Refining a minibinder against a metalloendopeptidase

An arginine stands in a surface loop of the target, a metalloendopeptidase from Boreoeutheria, flanked by a serine and a lysine. This polar stretch lies near strands bearing leucine, isoleucine, methionine and valine, and a 63-residue minibinder is modelled against the whole patch.

Target sequence: SSFLLEGDILKPVRRASLNGKKGLSSATSNKWPQNGGVVEVPFLLSRKYDEPSRKVILQAFAEFERFTCIRFVAYHGQRDFISIIPVSGCFSGVGRSGGMQVVSLAPTCLQKGPGIVLHELMHVLGFWHEHSRADRDRYIRVNWNEILPGFEINFIKSRSNNMLVPYDYTSVMHYGRLAFSRRGLPTIMPLWDPSVHIGQRRNLSASDITRVLRLYDCSPS

Starting binder: DRRIRVFVFVQVFDEDGEFLGEAFGSVTVREGESSREVTFRVDLTRPAPRVLFDVHIFELPLN

Predicted complex (target, then binder):
Amino acid sequence: SSFLLEGDILKPVRRASLNGKKGLSSATSNKWPQNGGVVEVPFLLSRKYDEPSRKVILQAFAEFERFTCIRFVAYHGQRDFISIIPVSGCFSGVGRSGGMQVVSLAPTCLQKGPGIVLHELMHVLGFWHEHSRADRDRYIRVNWNEILPGFEINFIKSRSNNMLVPYDYTSVMHYGRLAFSRRGLPTIMPLWDPSVHIGQRRNLSASDITRVLRLYDCSPS
Amino acid sequence: DRRIRVFVFVQVFDEDGEFLGEAFGSVTVREGESSREVTFRVDLTRPAPRVLFDVHIFELPLN
């Protein structure tokens, strides 16, 4: 789809507002603001989620709160917030876009625990996929011949992918071996450890936590 | 000739910015179609004398 980059990154779309609020376009502001040592991310959780689904999402919030200065807080009129809704698929924009921004978490995104939620919330915090790092070619080989025709753009390096930590095969932001595979063969091959698991969606890795701490200047407690 | 699935998300707030309700759904339209009317019912958590609407539109893949 032309509206998703790398399978789950929502590109900005035109939106309509009946009461005409125009925010300043900020090409350089992708971070959620820090106040009093914490970074609050306001959220609205759709009423369509059942209780088990709500619990999985809250588990993901708790992991960020346990290890970082990120705090997901209930919406109560804030200008900038995320709306978490059960639309088709799992996707999010990257960083704070200003105003309401959607995080889509369909029921299938929640079946195996909070890992996919953690992944999408990392996008919300401003992080791109690991394979799109400028230094990725030192760590993986991309098999361009195996990529589904028309999806090669998803394997182009991103100038926006910061490199606050060393490359991490175990990052919750890393693609799996078969991402966009046309014939079921690997599109991504780790260079240093051929058997390493890439594409995990269970938890934040130590490097995932560290890059959040560094980007947001979270204070050691 | 070519069909596009469009997701529409509507949120309703009171004049103080408090969230009152939401509705969402999809509609399939033809590429190049200039307009389409859609109707949503939004159940509000409480009555409000005036409401504000935010409408958000995405293209989704066909299934």

All structures and effects described here come from computation, not from experiment. Each variant is made by mutating the incumbent, the best binder so far, and is compared with it.

The first variant combines F13V and L52R. The binder's F13 rests against target Y75, while L52 has no steady partner. As far as binding goes, the pair is predicted to be strongly detrimental. No reliable pose emerges. Valine may be too short to replace the aromatic contact, but the two mutations cannot be separated here.

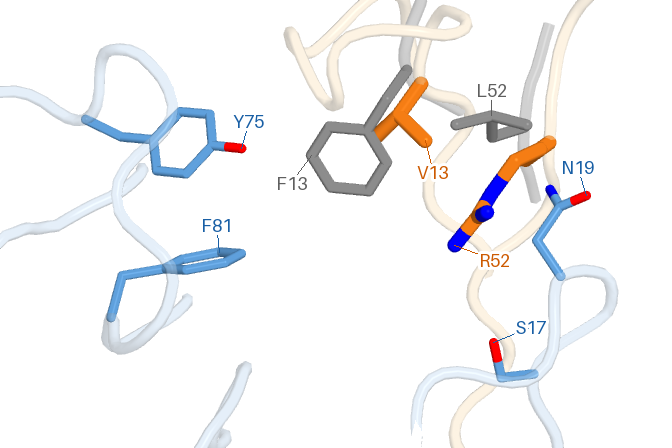
F13V and L52R overlaid on the earlier pose near target S17, N19, Y75 and F81, with old side chains gray, new ones orange and target residues blue. Each close-up shows one of several predicted models, with close polar atoms joined by dashes; only those that persist from model to model count as bonds in the text.

Next come E18V and E22P. Binder E18 only grazes target H76, whereas E22, on the second strand, lies against target S46 and hydrogen-bonds to it and to the backbone of R47. Given these mutations, the binder is expected to bind far worse. Its placement becomes uncertain. Proline cannot make those side-chain bonds and suits strands poorly, so it is the likelier culprit.

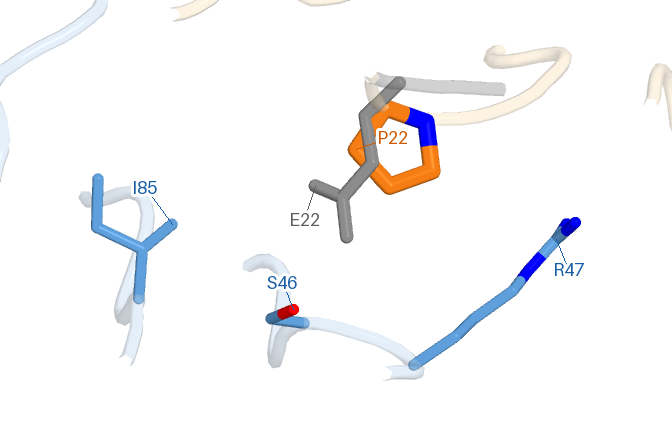
E22P overlaid on the earlier pose, with target S46, R47 and I85.

Q11D and E22T alter that same glutamate along with the first-strand glutamine that hydrogen-bonds to target S83. This form is predicted to perform far worse than the incumbent. The model finds no dependable pose, perhaps because both shorter side chains fall short of their polar partners.

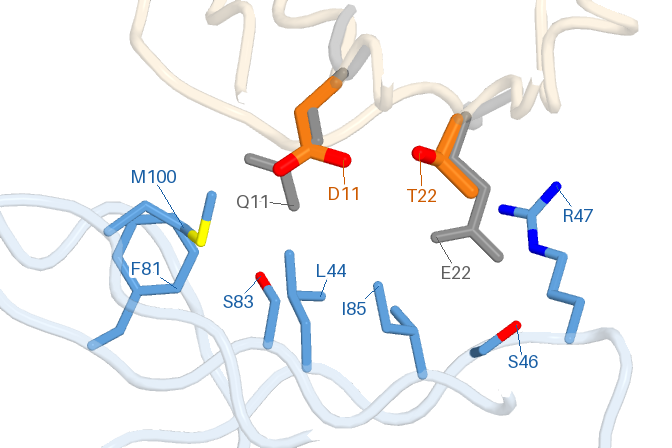
Q11D and E22T overlaid on the earlier pose, with target S46, R47 and S83.

H56Y replaces a third-strand histidine that leans on target M100. The variant is expected to keep about the same affinity. Tyrosine holds that contact and also reaches target R15, so either ring seems acceptable. The starting design remains the incumbent.

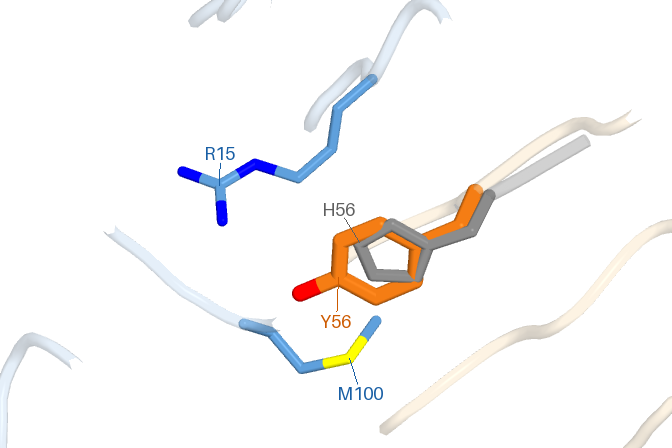
H56Y beside target R15 and M100.

F19A and E59D change a loop phenylalanine nestled against target L44 and Y75 and a glutamate touching target F3. For binding, the combination is computed to be detrimental. No clear pose results. Removing the ring plausibly strips away hydrophobic contact, though E59D may contribute.

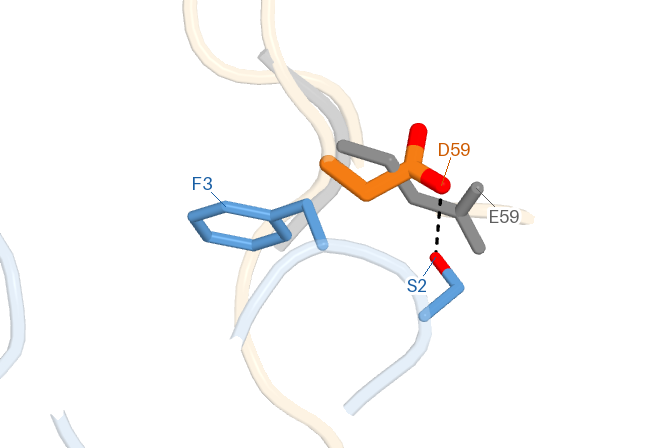
E59D near target S2 and F3.

E22D shortens the acid bonded to target S46 and R47, while S26M changes a serine with no stable target contact. With both, the binder is predicted to bind better. D22 keeps the hydrogen bonds, M26 finds no steady partner, and the pose shifts. Binder F13 gains target L44, and F19 trades target Y75 for packing and a backbone hydrogen bond with R47. Binder F9 loses target V102, and G17 loses its bond to Y75. The shorter acid may draw the binder into a better seat. This variant becomes the incumbent.

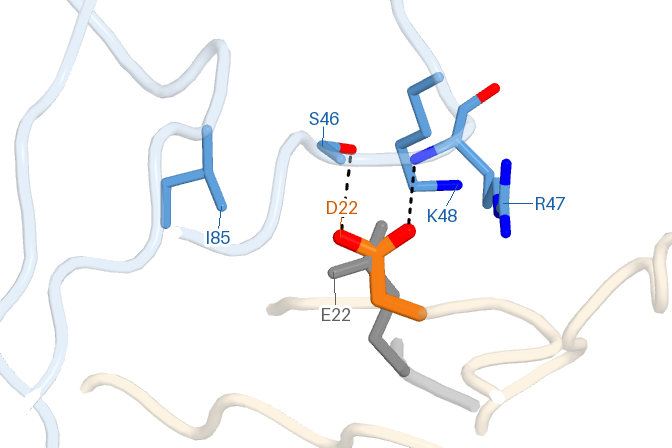
E22D with target S46, R47, K48 and I85.

L60V trims a loop leucine lying against target F3 and V13. The valine form is predicted to perform on a par with the incumbent. It retains only F3, while binder E59 and P61 lose contacts with target R14 and S2. This edge of the interface appears forgiving, and leucine stays.

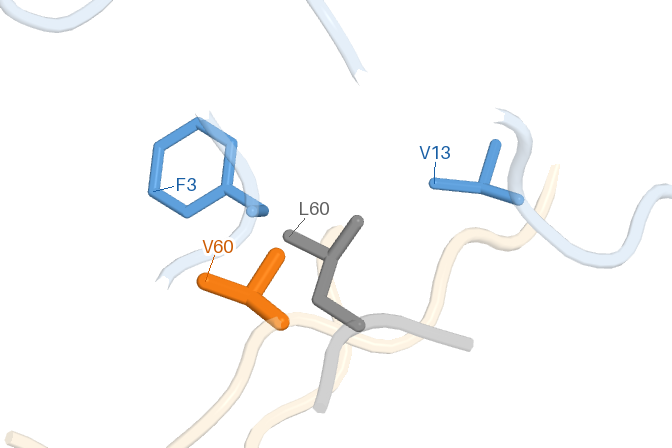
L60V with target F3 and V13.

F19W enlarges the ring set against target L44 and R47, and A23Y replaces an alanine that brushes target K48. The variant is predicted to lose much of its affinity. It has no trustworthy pose. Either bulky side chain could crowd the target's loop.

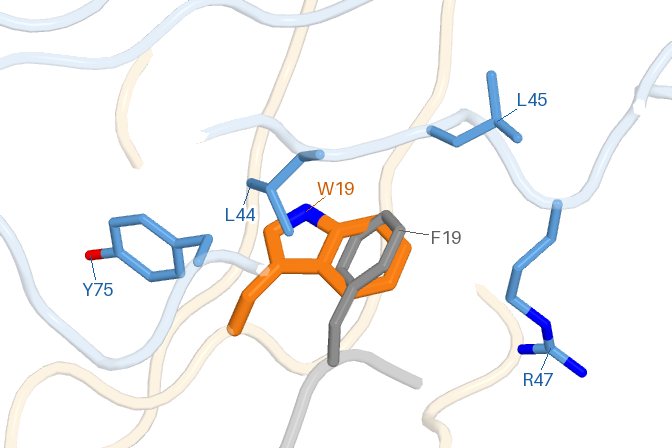
F19W near target L44, L45, R47 and Y75.

D22E restores glutamate at the position bonded to target S46 and R47, leaving M26 in place. As far as binding goes, this is predicted to be strongly detrimental. The hydrogen bonds survive, but the pose slides back toward the original: binder F13 loses target L44, F19 loses its bond to R47, and F24 loses V87, while the old Y75 and V102 contacts return. This isolates the aspartate's contribution. One methylene group apparently decides how the binder sits, even though the acid's partners are identical.

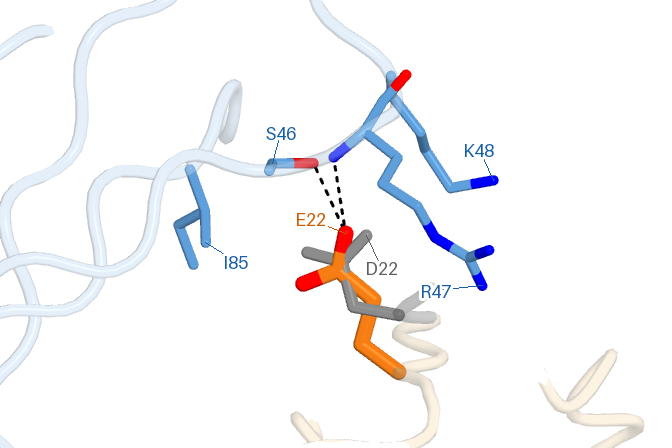
D22E with target S46, R47, K48 and I85.

L20Y, D22R and F24I all fall on the second strand. Binder L20 skims target R47, D22 bonds to S46 and R47, and F24 covers K48, P86 and V87. So changed, the binder is expected to bind far worse. The model cannot place it with confidence. Arginine puts a positive charge near target R47 and K48, and isoleucine removes a broad ring; either could be damaging.

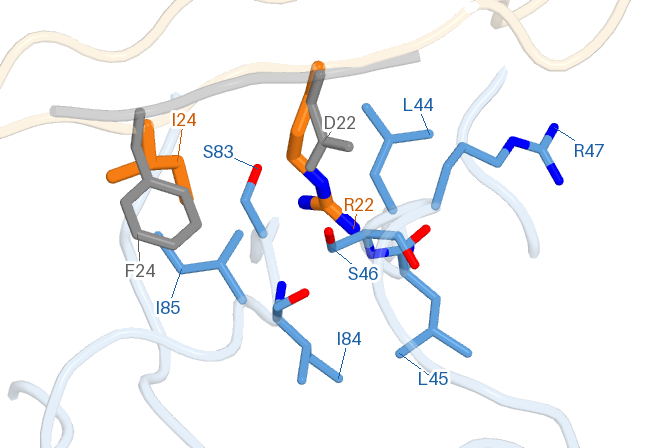
D22R and F24I overlaid on the earlier pose, with target S46, R47 and I85.

H56Y returns, now with L62I. The histidine touches target M100, and the leucine only grazes target S2. This form is predicted to outperform the incumbent, and replaces it. Y56 contacts target S17 as well as M100, while I62 stays marginal. Tyrosine may fit the shifted pose better, but alone in the starting design it was computed to be neutral, so the credit is unsettled.

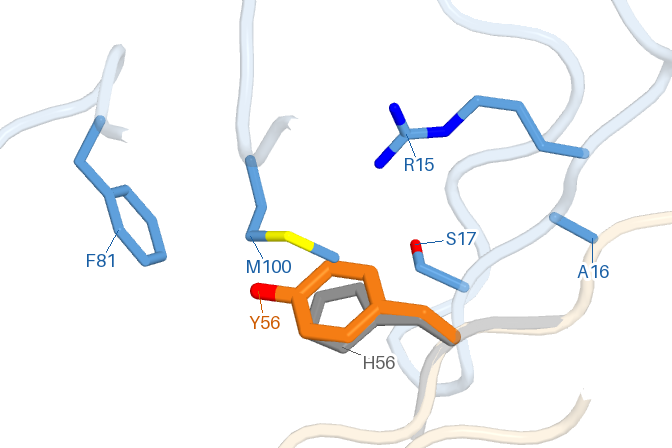
H56Y with target R15, A16, S17 and M100.

Q11S shortens the glutamine bonded to target S83, and I57A trims a residue whose backbone hydrogen-bonds to that of target A16. The variant is expected to lose affinity heavily. Neither new residue keeps a steady contact, and the pose moves. Binder V55 loses its backbone bond to target L18, Y56 loses S17, and F58 loses V13. Serine probably cannot reach S83, and alanine, a weaker strand former, may loosen the pairing between binder and target strands.

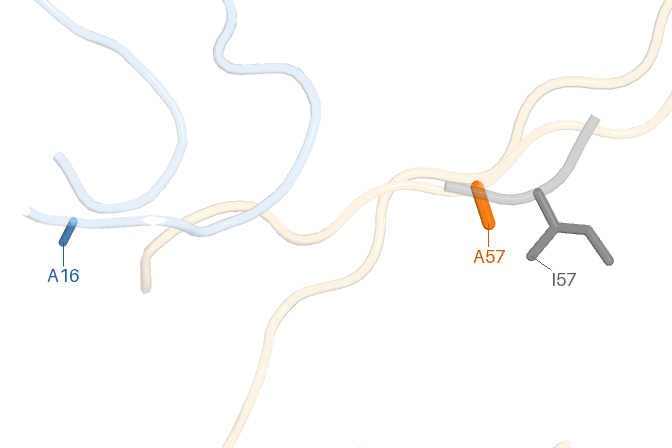
I57A beside target A16.

F9V shrinks a first-strand ring lying on target S83, I85 and M100, and L60T changes a leucine now only brushing target V13. For binding, the pair is computed to be neutral. V9 keeps just M100, and T60 lightly touches target F3, P12 and V13. Binder Q11 and I57 gain packing on target L44 and L18, while E59 and P61 lose R14 and S2. Gains and losses may cancel, and the incumbent stands.

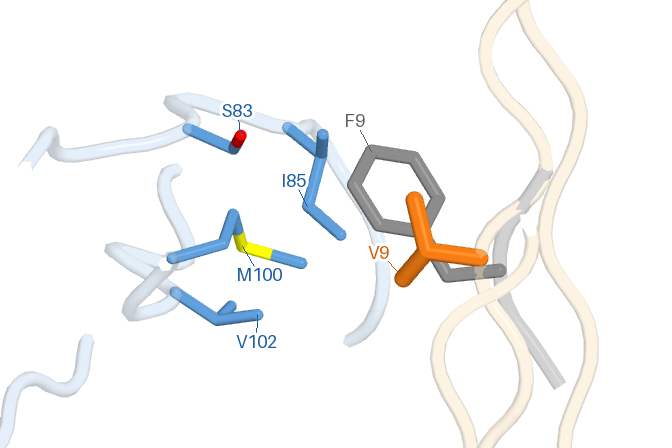
F9V with target S83, I85, M100 and V102.

Q11R, F19W and Y56R alter the binder's contacts with target S83, with L44 and R47, and with S17 and M100, respectively. With all three, the binder is predicted to bind far worse. No convincing pose is found. Added positive charge may suit this arginine-rich site poorly, and tryptophan again may be too large, but no single cause is isolated.

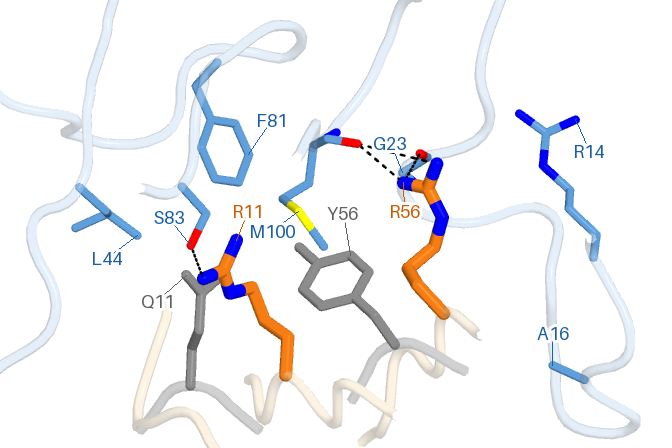
Q11R and Y56R near target R14, A16, S83 and M100.

F9V is now tried alone, again replacing the ring on target S83, I85 and M100. The valine form is predicted to perform better than the incumbent and is carried forward. V9 touches only M100, but binder F7 gains target V102, Q11 gains L44, and F19 gains S46. Binder E59 gives up a salt bridge with target R14, and P61 its bond to S2. A smaller side chain seemingly lets its neighbours settle closer. The comparison also suggests that L60T masked this benefit.

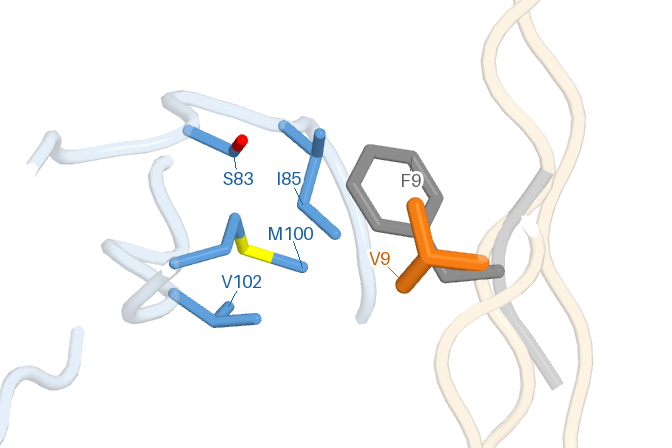
F9V alone, with target S83, I85, M100 and V102.

R5M removes a first-strand arginine that hydrogen-bonds to target S2. The variant is expected to keep its affinity. M5 has no lasting contact, though binder M26 now meets target F3. The lost bond seems to be worth little, and the mutation is not kept.

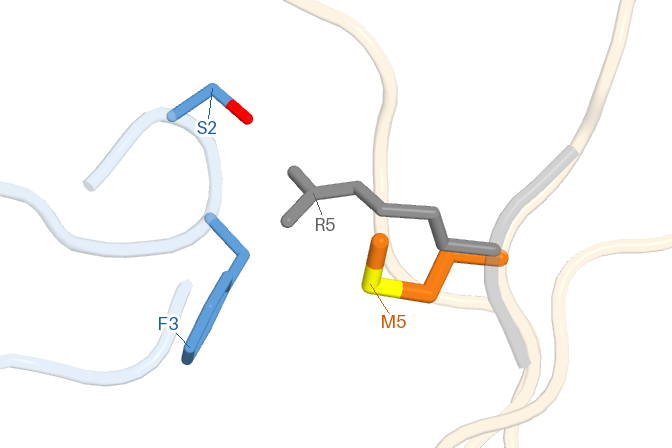
R5M near target S2 and F3.

V55I extends a valine that touches target L18 and pairs with its backbone. As far as binding goes, the mutation is predicted to be neutral. Isoleucine preserves both interactions, as suits another branched strand former, and the incumbent is unchanged.

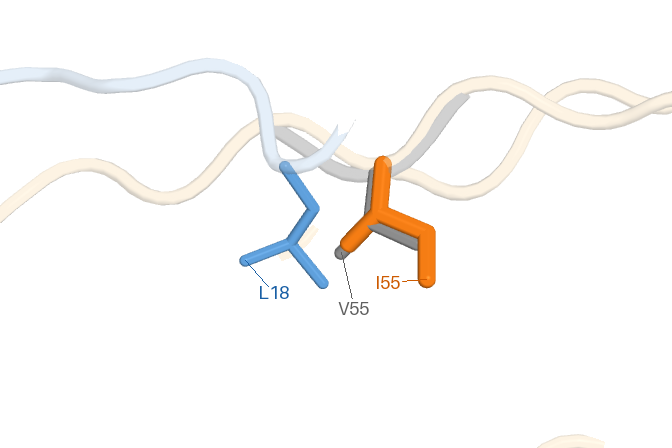
V55I beside target L18.

L52R, F53I and I62E change peripheral residues: binder F53 grazes target N19, and the other two have no steady partner. Given these, the binder is expected to bind better. R52 and I53 make no stable contact, and E62 merely brushes target S2, so the contacts do not explain the gain. All three are kept. That L52R is tolerated here points tentatively to F13V as the trouble in the first variant.

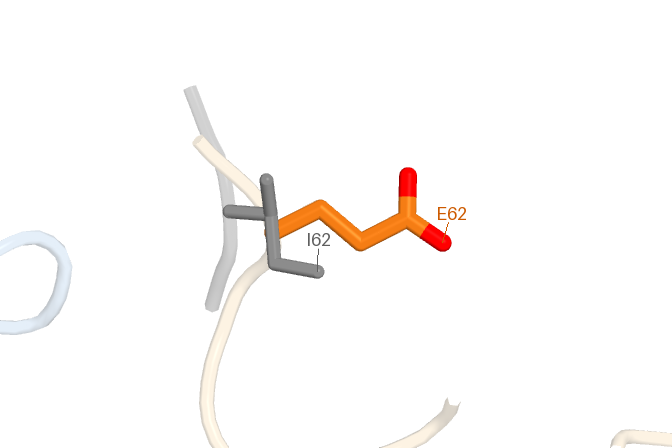
I62E, with no target residue close enough to be drawn.

This variant is the best overall. It carries F9V, E22D, S26M, L52R, F53I, H56Y and L62E relative to the start, has a confidently modelled interface, and is predicted to bind far better than the starting design.

Final binder: DRRIRVFVVVQVFDEDGEFLGDAFGMVTVREGESSREVTFRVDLTRPAPRVRIDVYIFELPEN

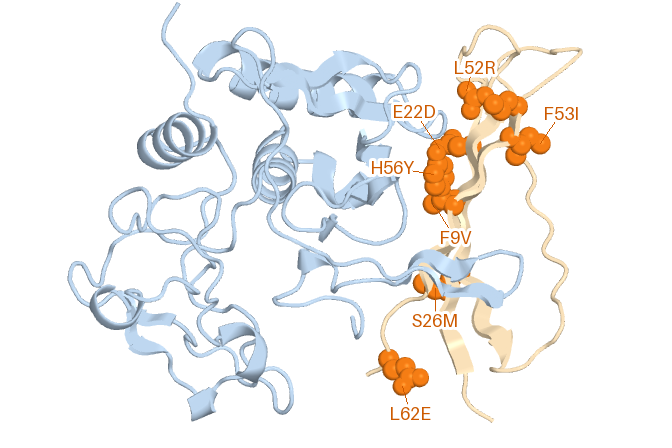
The final complex, with the target pale blue, the binder pale orange and side chains that differ from the start shown as orange spheres.

For this target, the predictions favor a short acid at binder position 22, hydrogen-bonded to target S46 and the R47 backbone. Around it, they favor keeping phenylalanines at binder positions 13, 19 and 24, which cover target L44, Y75, the R47 loop and I85 through V87, and glutamine at 11 to reach target S83, although these were changed only in combinations. Binder position 9 is predicted to do better with a small hydrophobic residue against target M100, leaving F7 to meet I85, V87 and V102. The predictions also favor pairing the binder's third strand with the backbone of target R14 and A16, with branched hydrophobic residues at 55 and 57 and rings at 56 and 58 near M100. Binder positions 5 and 60 appear to allow some latitude.

The predictions disfavor glutamate at binder position 22, and variants with proline, threonine or arginine there also fare badly. With less certainty about the individual causes, they argue against shrinking the rings at 13, 19 and 24, adding bulk at 19 or 23, shortening 11 or 57, and placing arginine at 11 or 56.